Tuning a nanobody against Alicyclobacillus multiubiquitin

The target was multiubiquitin from Alicyclobacillus, possibly just one domain of it: MADHDQSHHDHDGNIFIDKKRYPIEKDAMTGSELKSLAGIPQDYELWLEVHSGEDDKIENTQSIELKSGMKFFSVPPVINPGSGR

The starting binder was this 120-residue nanobody: EVQLVESGGGLVQAGGSLRLSCAASGFIFSENDMTWYRQAPGKEREWVAAISSGGTTYYADSVKGRFTISRDNSKNTVYLQMNSLKPEDTAVYYCNVDVLTDDGGIDDYWGQGTQVTVSS

The two are predicted to dock like this:
């Protein structure tokens, strides 16, 4: 059961992770928390598409202020050519 | 079916202003967040500003205080008022929406963009 929401943080925006929509329910989340939300393995890289003219890699411990329209994508760990899965 | 059409771009001197518009159709505009991006030559696309369906606004640090995003649900249009323009604001500006599909995924839609060129 949701407690009284005292926040005027206005959780009415959305972020997008690997092309799925997630409502913003916190002002900030760590990379690890974002991966858990989206079901992404913790050893994958997580990137934010839209920062400073270059994509930003988000570390598991790095806290990111959530803004509507942010697009995150995951990248599997880099493996030498010829690897299976 | 989903269409996003940007307009209002042009050539302006540094310190000047422009107002961009994005006319939207083919989805329920009032229920969707709208986002502006930009892409300068030779650079990756950059998130600029967003407005939620409920009217909450968000800005990139590089434009905060100079750009204002707004929406008019009666006209299915989102706006970007750009003041105090700098040469580094030169880019093609794109309107974006991500719309839920029937199977719970997202369809990502972009306009064709409108060129903004800021000369010194």
């Amino acid at each position: 059961m949701a407690d009284h929401d005292q926040s005027h943080h206005d959780h009415d925006g959305n972020i997008f992770i690997d092309k799925k929509r997630y409502p913003i329910e916190k002002d900030a989340m760590t990379g690890s928390e974002l991966k858990s939300l989206a079901g992404i393995p913790q050893d994958y890289e997580l990137w934010l598409e839209v920062h400073s003219g270059e994509d930003d890699k988000i570390e598991n411990t790095q806290s990111i202020e959530l803004k509507s329209g942010m697009k995150f994508f995951s990248v599997p760990p880099v493996i030498n050519p010829g690897s299976g899965r | 079916e989903v269409q996003l059409v940007e307009s209002g771009g042009g050539l302006v001197q540094a310190g000047g202003s422009l107002r961009l518009s994005c006319a939207a159709s083919g989805f329920i505009f009032s229920e969707n967040d709208m986002t502006w991006y930009r892409q300068a030559p030779g650079k990756e696309r950059e998130w600029v500003a967003a407005i939620s369906s409920g009217g909450t606004t968000y800005y990139a640090d590089s434009v905060k205080g100079r750009f204002t995003i707004s929406r008019d649900n009666s006209k299915n249009t989102v706006y970007l008022q750009m003041n105090s323009l700098k040469p580094e604001d030169t880019a093609v500006y794109y309107c974006n929406v991500d719309v839920l599909t029937d199977d719970g995924g997202i369809d990502d839609y972009w306009g064709q963009g409108t060129q903004v060129t800021v000369s010194s």

The site combined target strand residues, including N14, F16, R21 and K71, with loops carrying D12, K19 and K67 to G69. The binder's CDR1 met target N14 and S68, its CDR2 reached D12, K67 and S68, and its CDR3 faced F16, K19, R21 and K71. Numbering is sequential along each chain, with no antibody scheme, and every substitution is in the binder. All structures and binding effects here were computed and have not been tested experimentally.

The first step made D33Y, D98H and D108R, and predicted binding trailed far behind the starting design. No reliable pose emerged. D33 had hydrogen bonded to target N14 and S68, while D98 and D108 had formed salt bridges with target K71. Removing both acids and putting an arginine near that lysine plausibly hurt.

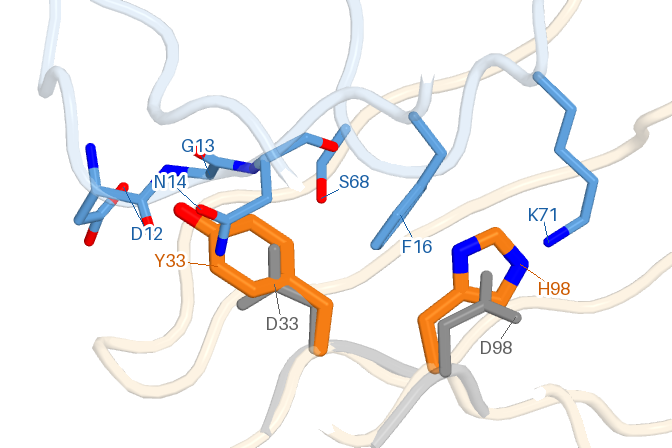
D33Y and D98H overlaid on the earlier pose near target N14, F16, S68 and K71, with old side chains gray, new ones orange and target residues blue. In every panel, a dashed line is a polar contact in that particular model; a bond that most other predictions lack is treated as absent in the text.

Under N32Y and L100D, the modeled interface became much stronger. In CDR1, N32 had lacked a steady contact, but Y32 packed against target R21. In CDR3, D100 turned leucine's packing on R21 into a salt bridge, and the D98 backbone gained a hydrogen bond to it too. An aromatic ring and an acid both suit arginine, so either could have helped. This became the running best.

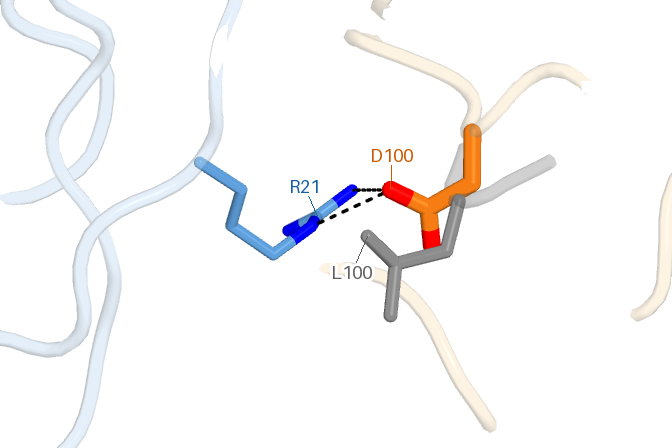
L100D beside target R21.

T35P with D100I sharply reduced predicted binding and left the pose uncertain. T35 in CDR1 had only grazed target S68 and G69, but proline could have distorted the backbone there. Isoleucine could not keep the salt bridge to target R21.

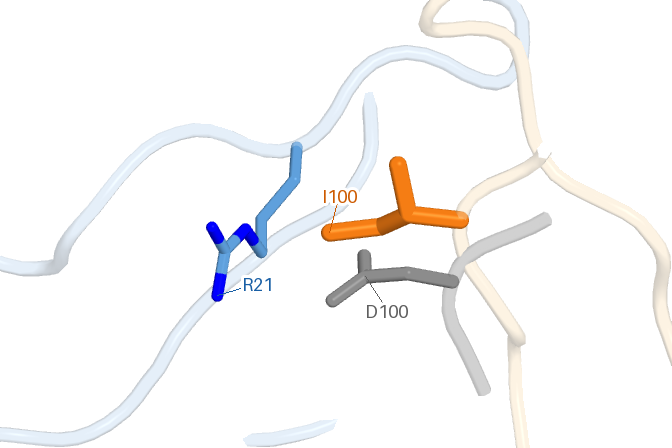
D100I beside target R21.

Given G54H, T56R and I106V, the variant was expected to surpass the running best. In CDR2, H54 packed on and hydrogen bonded to target D12, which glycine had scarcely reached. R56 kept threonine's packing on D12 without its hydrogen bond, though a positive charge may suit this acidic loop. In CDR3, the smaller V106 let go of target K20 but kept F16, K19, R21 and a backbone hydrogen bond with K19. Elsewhere, binder E44 packed on target V50 and binder D108 paired with target K19. All three substitutions were carried forward.

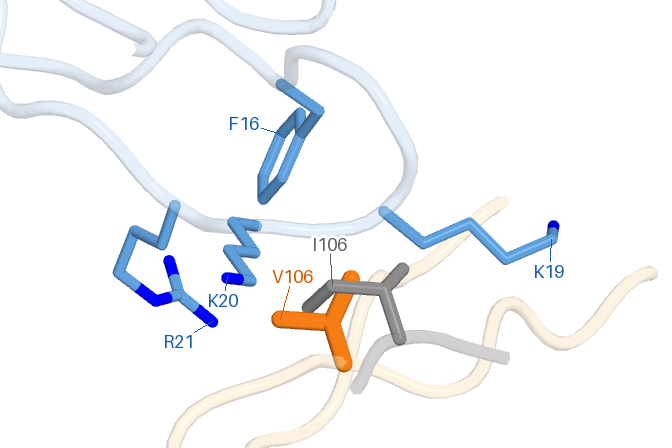
I106V among target F16, K19, K20 and R21.

With Y32P, D33T and D100Q, modeled engagement faded badly, and the binder could not be placed with confidence. Target R21 lost both its aromatic and its acidic partner, while the aspartate bonded to target N14 and S68 also disappeared.

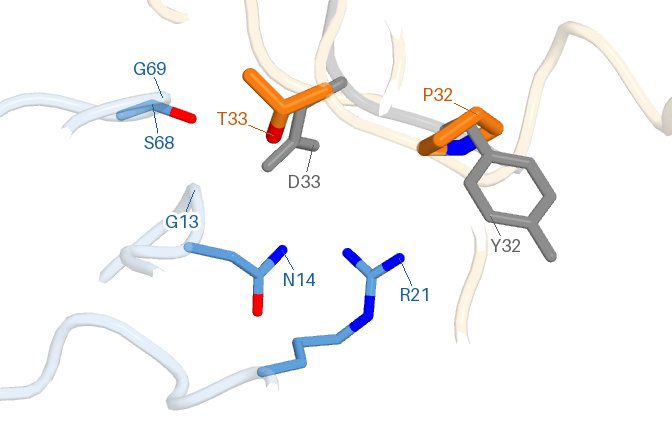
D33T and Y32P overlaid on the earlier pose near target N14, R21 and S68.

Predicted binding by the A50S, G104Y variant fell far below that of the running best. In CDR2, S50 kept alanine's packing on target S68 and added a hydrogen bond to its backbone. In CDR3, Y104 only brushed target K20, as glycine had. Binder D108 lost its bridge to target K19, but the contacts did not explain so large a drop.

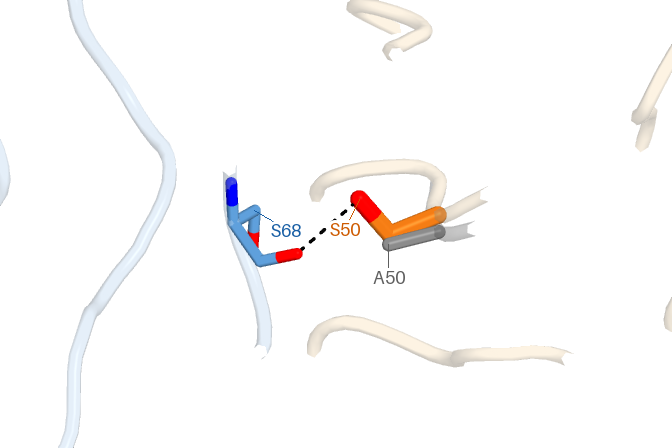
A50S beside target S68.

Under D33T and Y59L, the predicted interface became much weaker, with no dependable pose. Y59 in CDR2 had bonded to target K67 through its backbone, which leucine could in principle also do. That cast suspicion on losing D33's hydrogen bonds to target N14 and S68, without proving it.

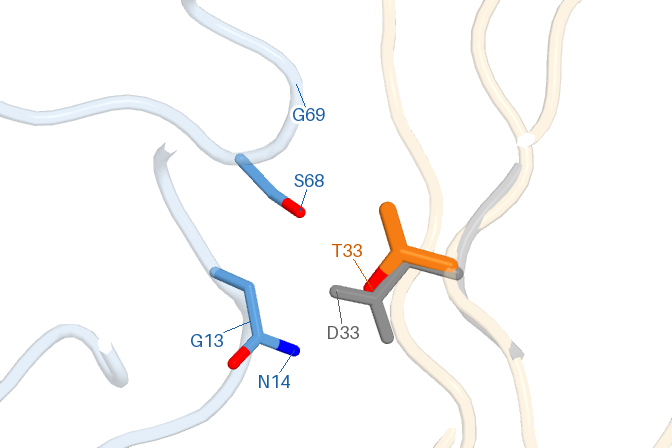
D33T overlaid on the earlier pose near target N14 and S68.

R56F, Y59R and G105K together cut computed binding steeply, and the pose was unresolved. R56 had packed on target D12, and phenylalanine removed its charge. The other two substitutions put positive charges beside target lysines, K67 for binder position 59 and K19 and K20 for position 105, perhaps causing repulsion.

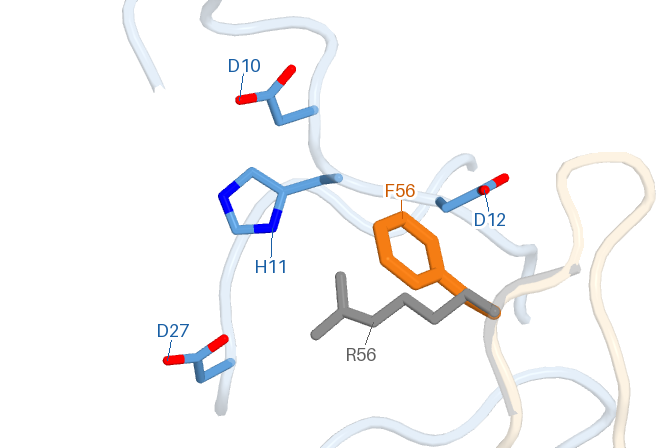
R56F overlaid on the earlier pose near target D10, D12 and D27.

Given Y58G and N96D, the variant was expected to fall far short of the running best. In CDR3, D96 converted a hydrogen bond with target K71 into a salt bridge. However, glycine gave up Y58's packing on target K67 and S68 and its bond to the D12 backbone. Binder framework residues Y37 and W110 also came off K71, and D108 left target K19. The new charge pair apparently could not offset these losses.

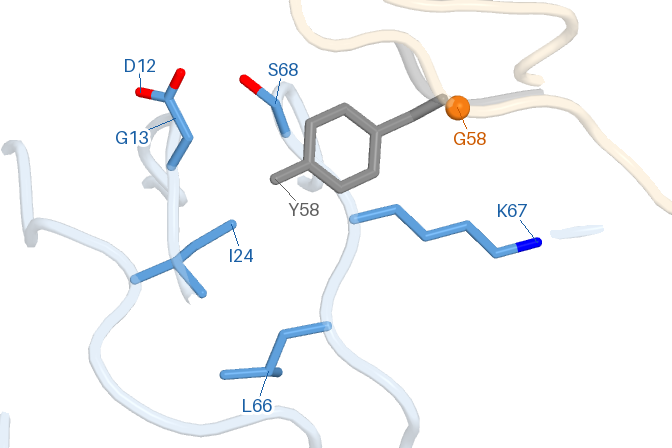
Y58G near target D12, K67 and S68.

With Y32T, N96F and D100S, predicted engagement dropped steeply and no convincing pose remained. Two small polar residues replaced the ring and acid that had held target R21, and phenylalanine could not supply N96's hydrogen bond to target K71.

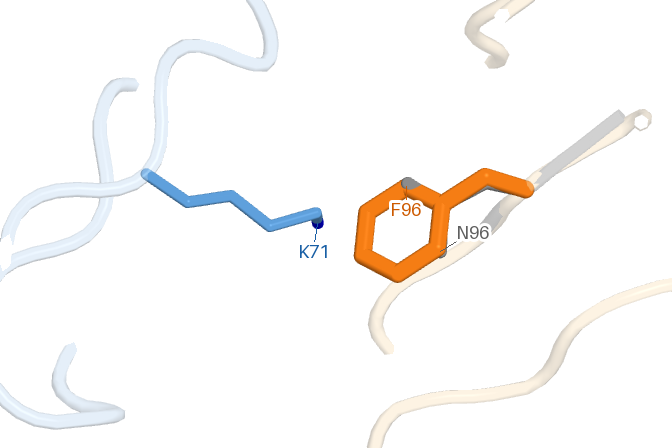
N96F overlaid on the earlier pose beside target K71.

Computed binding by the G105N, V106L variant lagged well behind the running best. N105, like glycine, hardly touched target K19 and K20. L106 kept valine's contacts and added K20, while binder D108 switched from target K19 to K71 and binder E44 left target V50. These shifts offered no clear explanation.

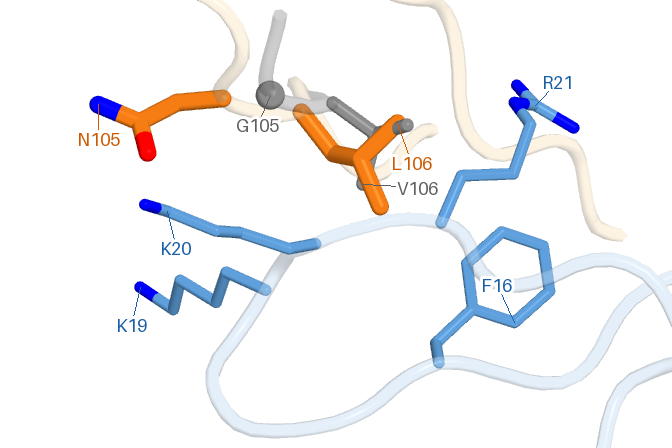
V106L and G105N near target F16, K19, K20 and R21.

Under D98Y and V99L, the modeled interface weakened greatly. Y98 kept the packing on target F16 and the backbone bond to R21, but merely packed on K71 where aspartate had formed a salt bridge. L99 stayed as marginal to R21 as valine. Binder W110 and D108 lost target K71 and K19, respectively. The missing charge at 98 was a plausible cause.

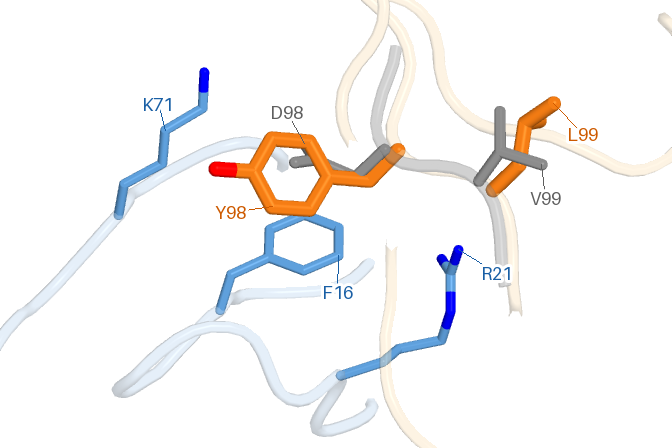
D98Y and V99L near target F16, R21 and K71.

R56K with V106L strongly reduced predicted binding. K56 retained the positive charge and packed on target D10 as well as D12. L106 again reached target K20, this time losing the backbone bond with K19, and binder D108 again moved to target K71. Two poor results with leucine suggested that its shape fitted less well than valine's, although it was never tried alone.

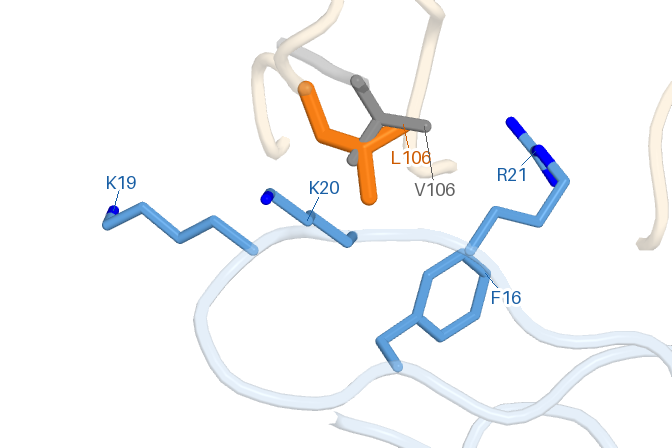
V106L among target F16, K19, K20 and R21.

Given D33G and D100N, the variant was expected to bind far less well than the running best, and its placement was uncertain. Glycine had no side chain to offer target N14 and S68. Asparagine kept aspartate's shape but lacked the charge that paired with target R21.

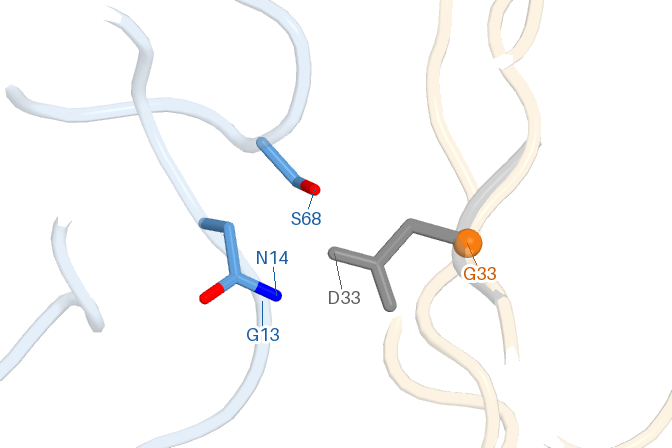
D33G overlaid on the earlier pose near target G13, N14 and S68.

With R56V, Y58S and D108E, modeled engagement diminished sharply. V56 still packed on target D12, but S58 kept none of tyrosine's contacts. E108 traded the bridge with target K19 for packing on K71 and came close to the like-charged target E49. Binder S52 also lost its packing on target D12, and binder V106 on target R21. Both lost contact area and repulsion may have contributed.

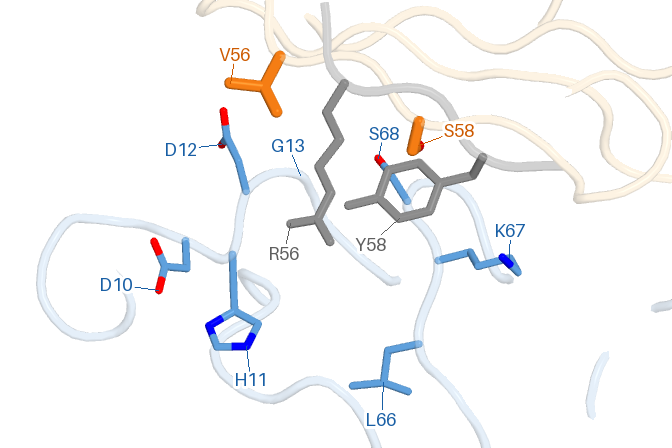
Y58S and R56V near target D12, K67 and S68.

Predicted binding by the S52G, G105F variant surpassed that of the running best. F105 packed on target K19 and K20, which glycine had barely reached, as an aromatic ring can along lysine's hydrocarbon stem. G52 gave up serine's hydrogen bond and packing with target D12, and H54 lost its side-chain bond, but the backbones of binder S53 and H54 now bonded to D12. Glycine may have let CDR2 settle around that acid. The gain came despite binder D33 nearing D12 and binder D108 losing K19, and both substitutions were kept.

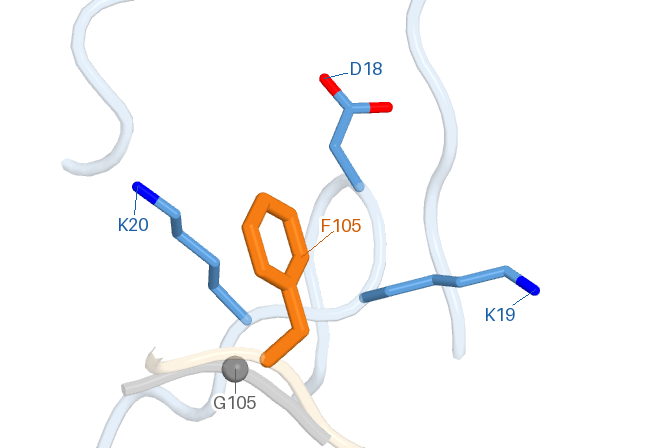
G105F beside target D18, K19 and K20.

Under D33I and R56T, the predicted interface became much weaker. I33 removed the like-charge encounter with target D12 and packed on G13, N14 and S68, but lost aspartate's hydrogen bonds. T56 still bonded to D12, yet lacked the contacts with target D10 and the salt bridge to target D27 that R56 now made. Packing apparently could not replace these polar links.

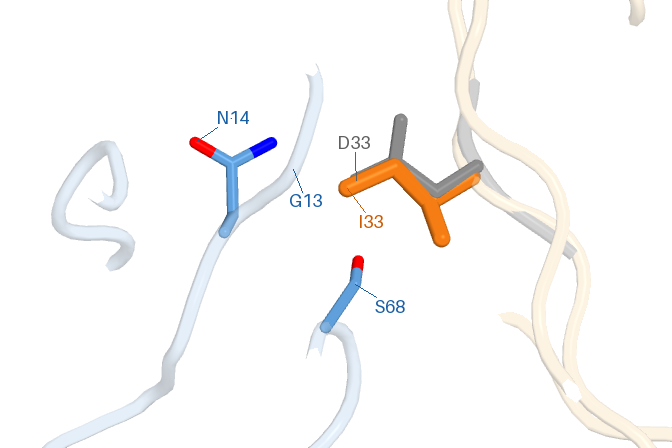
D33I near target G13, N14 and S68, with the old binder overlaid on the new pose.

The best design overall carried N32Y, S52G, G54H, T56R, L100D, G105F and I106V, and had a confidently modeled interface with far better predicted binding than the start: EVQLVESGGGLVQAGGSLRLSCAASGFIFSEYDMTWYRQAPGKEREWVAAIGSHGRTYYADSVKGRFTISRDNSKNTVYLQMNSLKPEDTAVYYCNVDVDTDDGFVDDYWGQGTQVTVSS

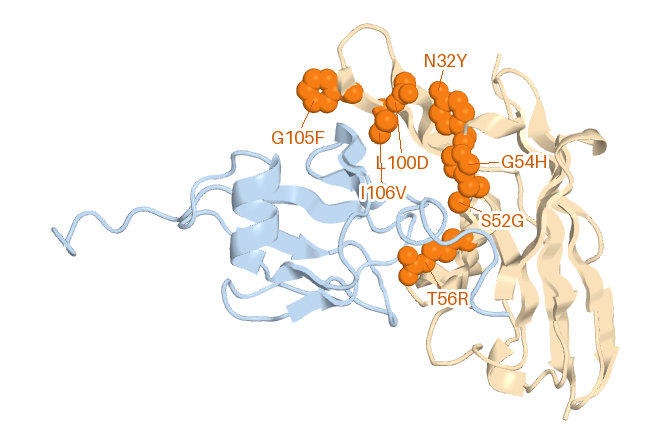
The final complex, with the target pale blue, the binder pale orange and the side chains changed from the start as orange spheres.

No substitution was tested alone, so the lessons are inferences. The predictions favored binder aspartates at 98 and 100 for target K71 and R21, and at 33 for hydrogen bonds to target N14 and S68, supported by N96 bonding to K71. They favored aromatic rings at 32 against target R21, at 58 against K67 and S68, and at 105 against K19 and K20, with a compact valine at 106 over F16. Around target D12, they favored a CDR2 offering backbone hydrogen bonds, with glycine at 52, histidine at 54 and arginine at 56 reaching D10 and D27. They argued against removing those three aspartates, shrinking Y58, putting leucine at 106, introducing proline into CDR1 or adding positive charge beside the target's lysines.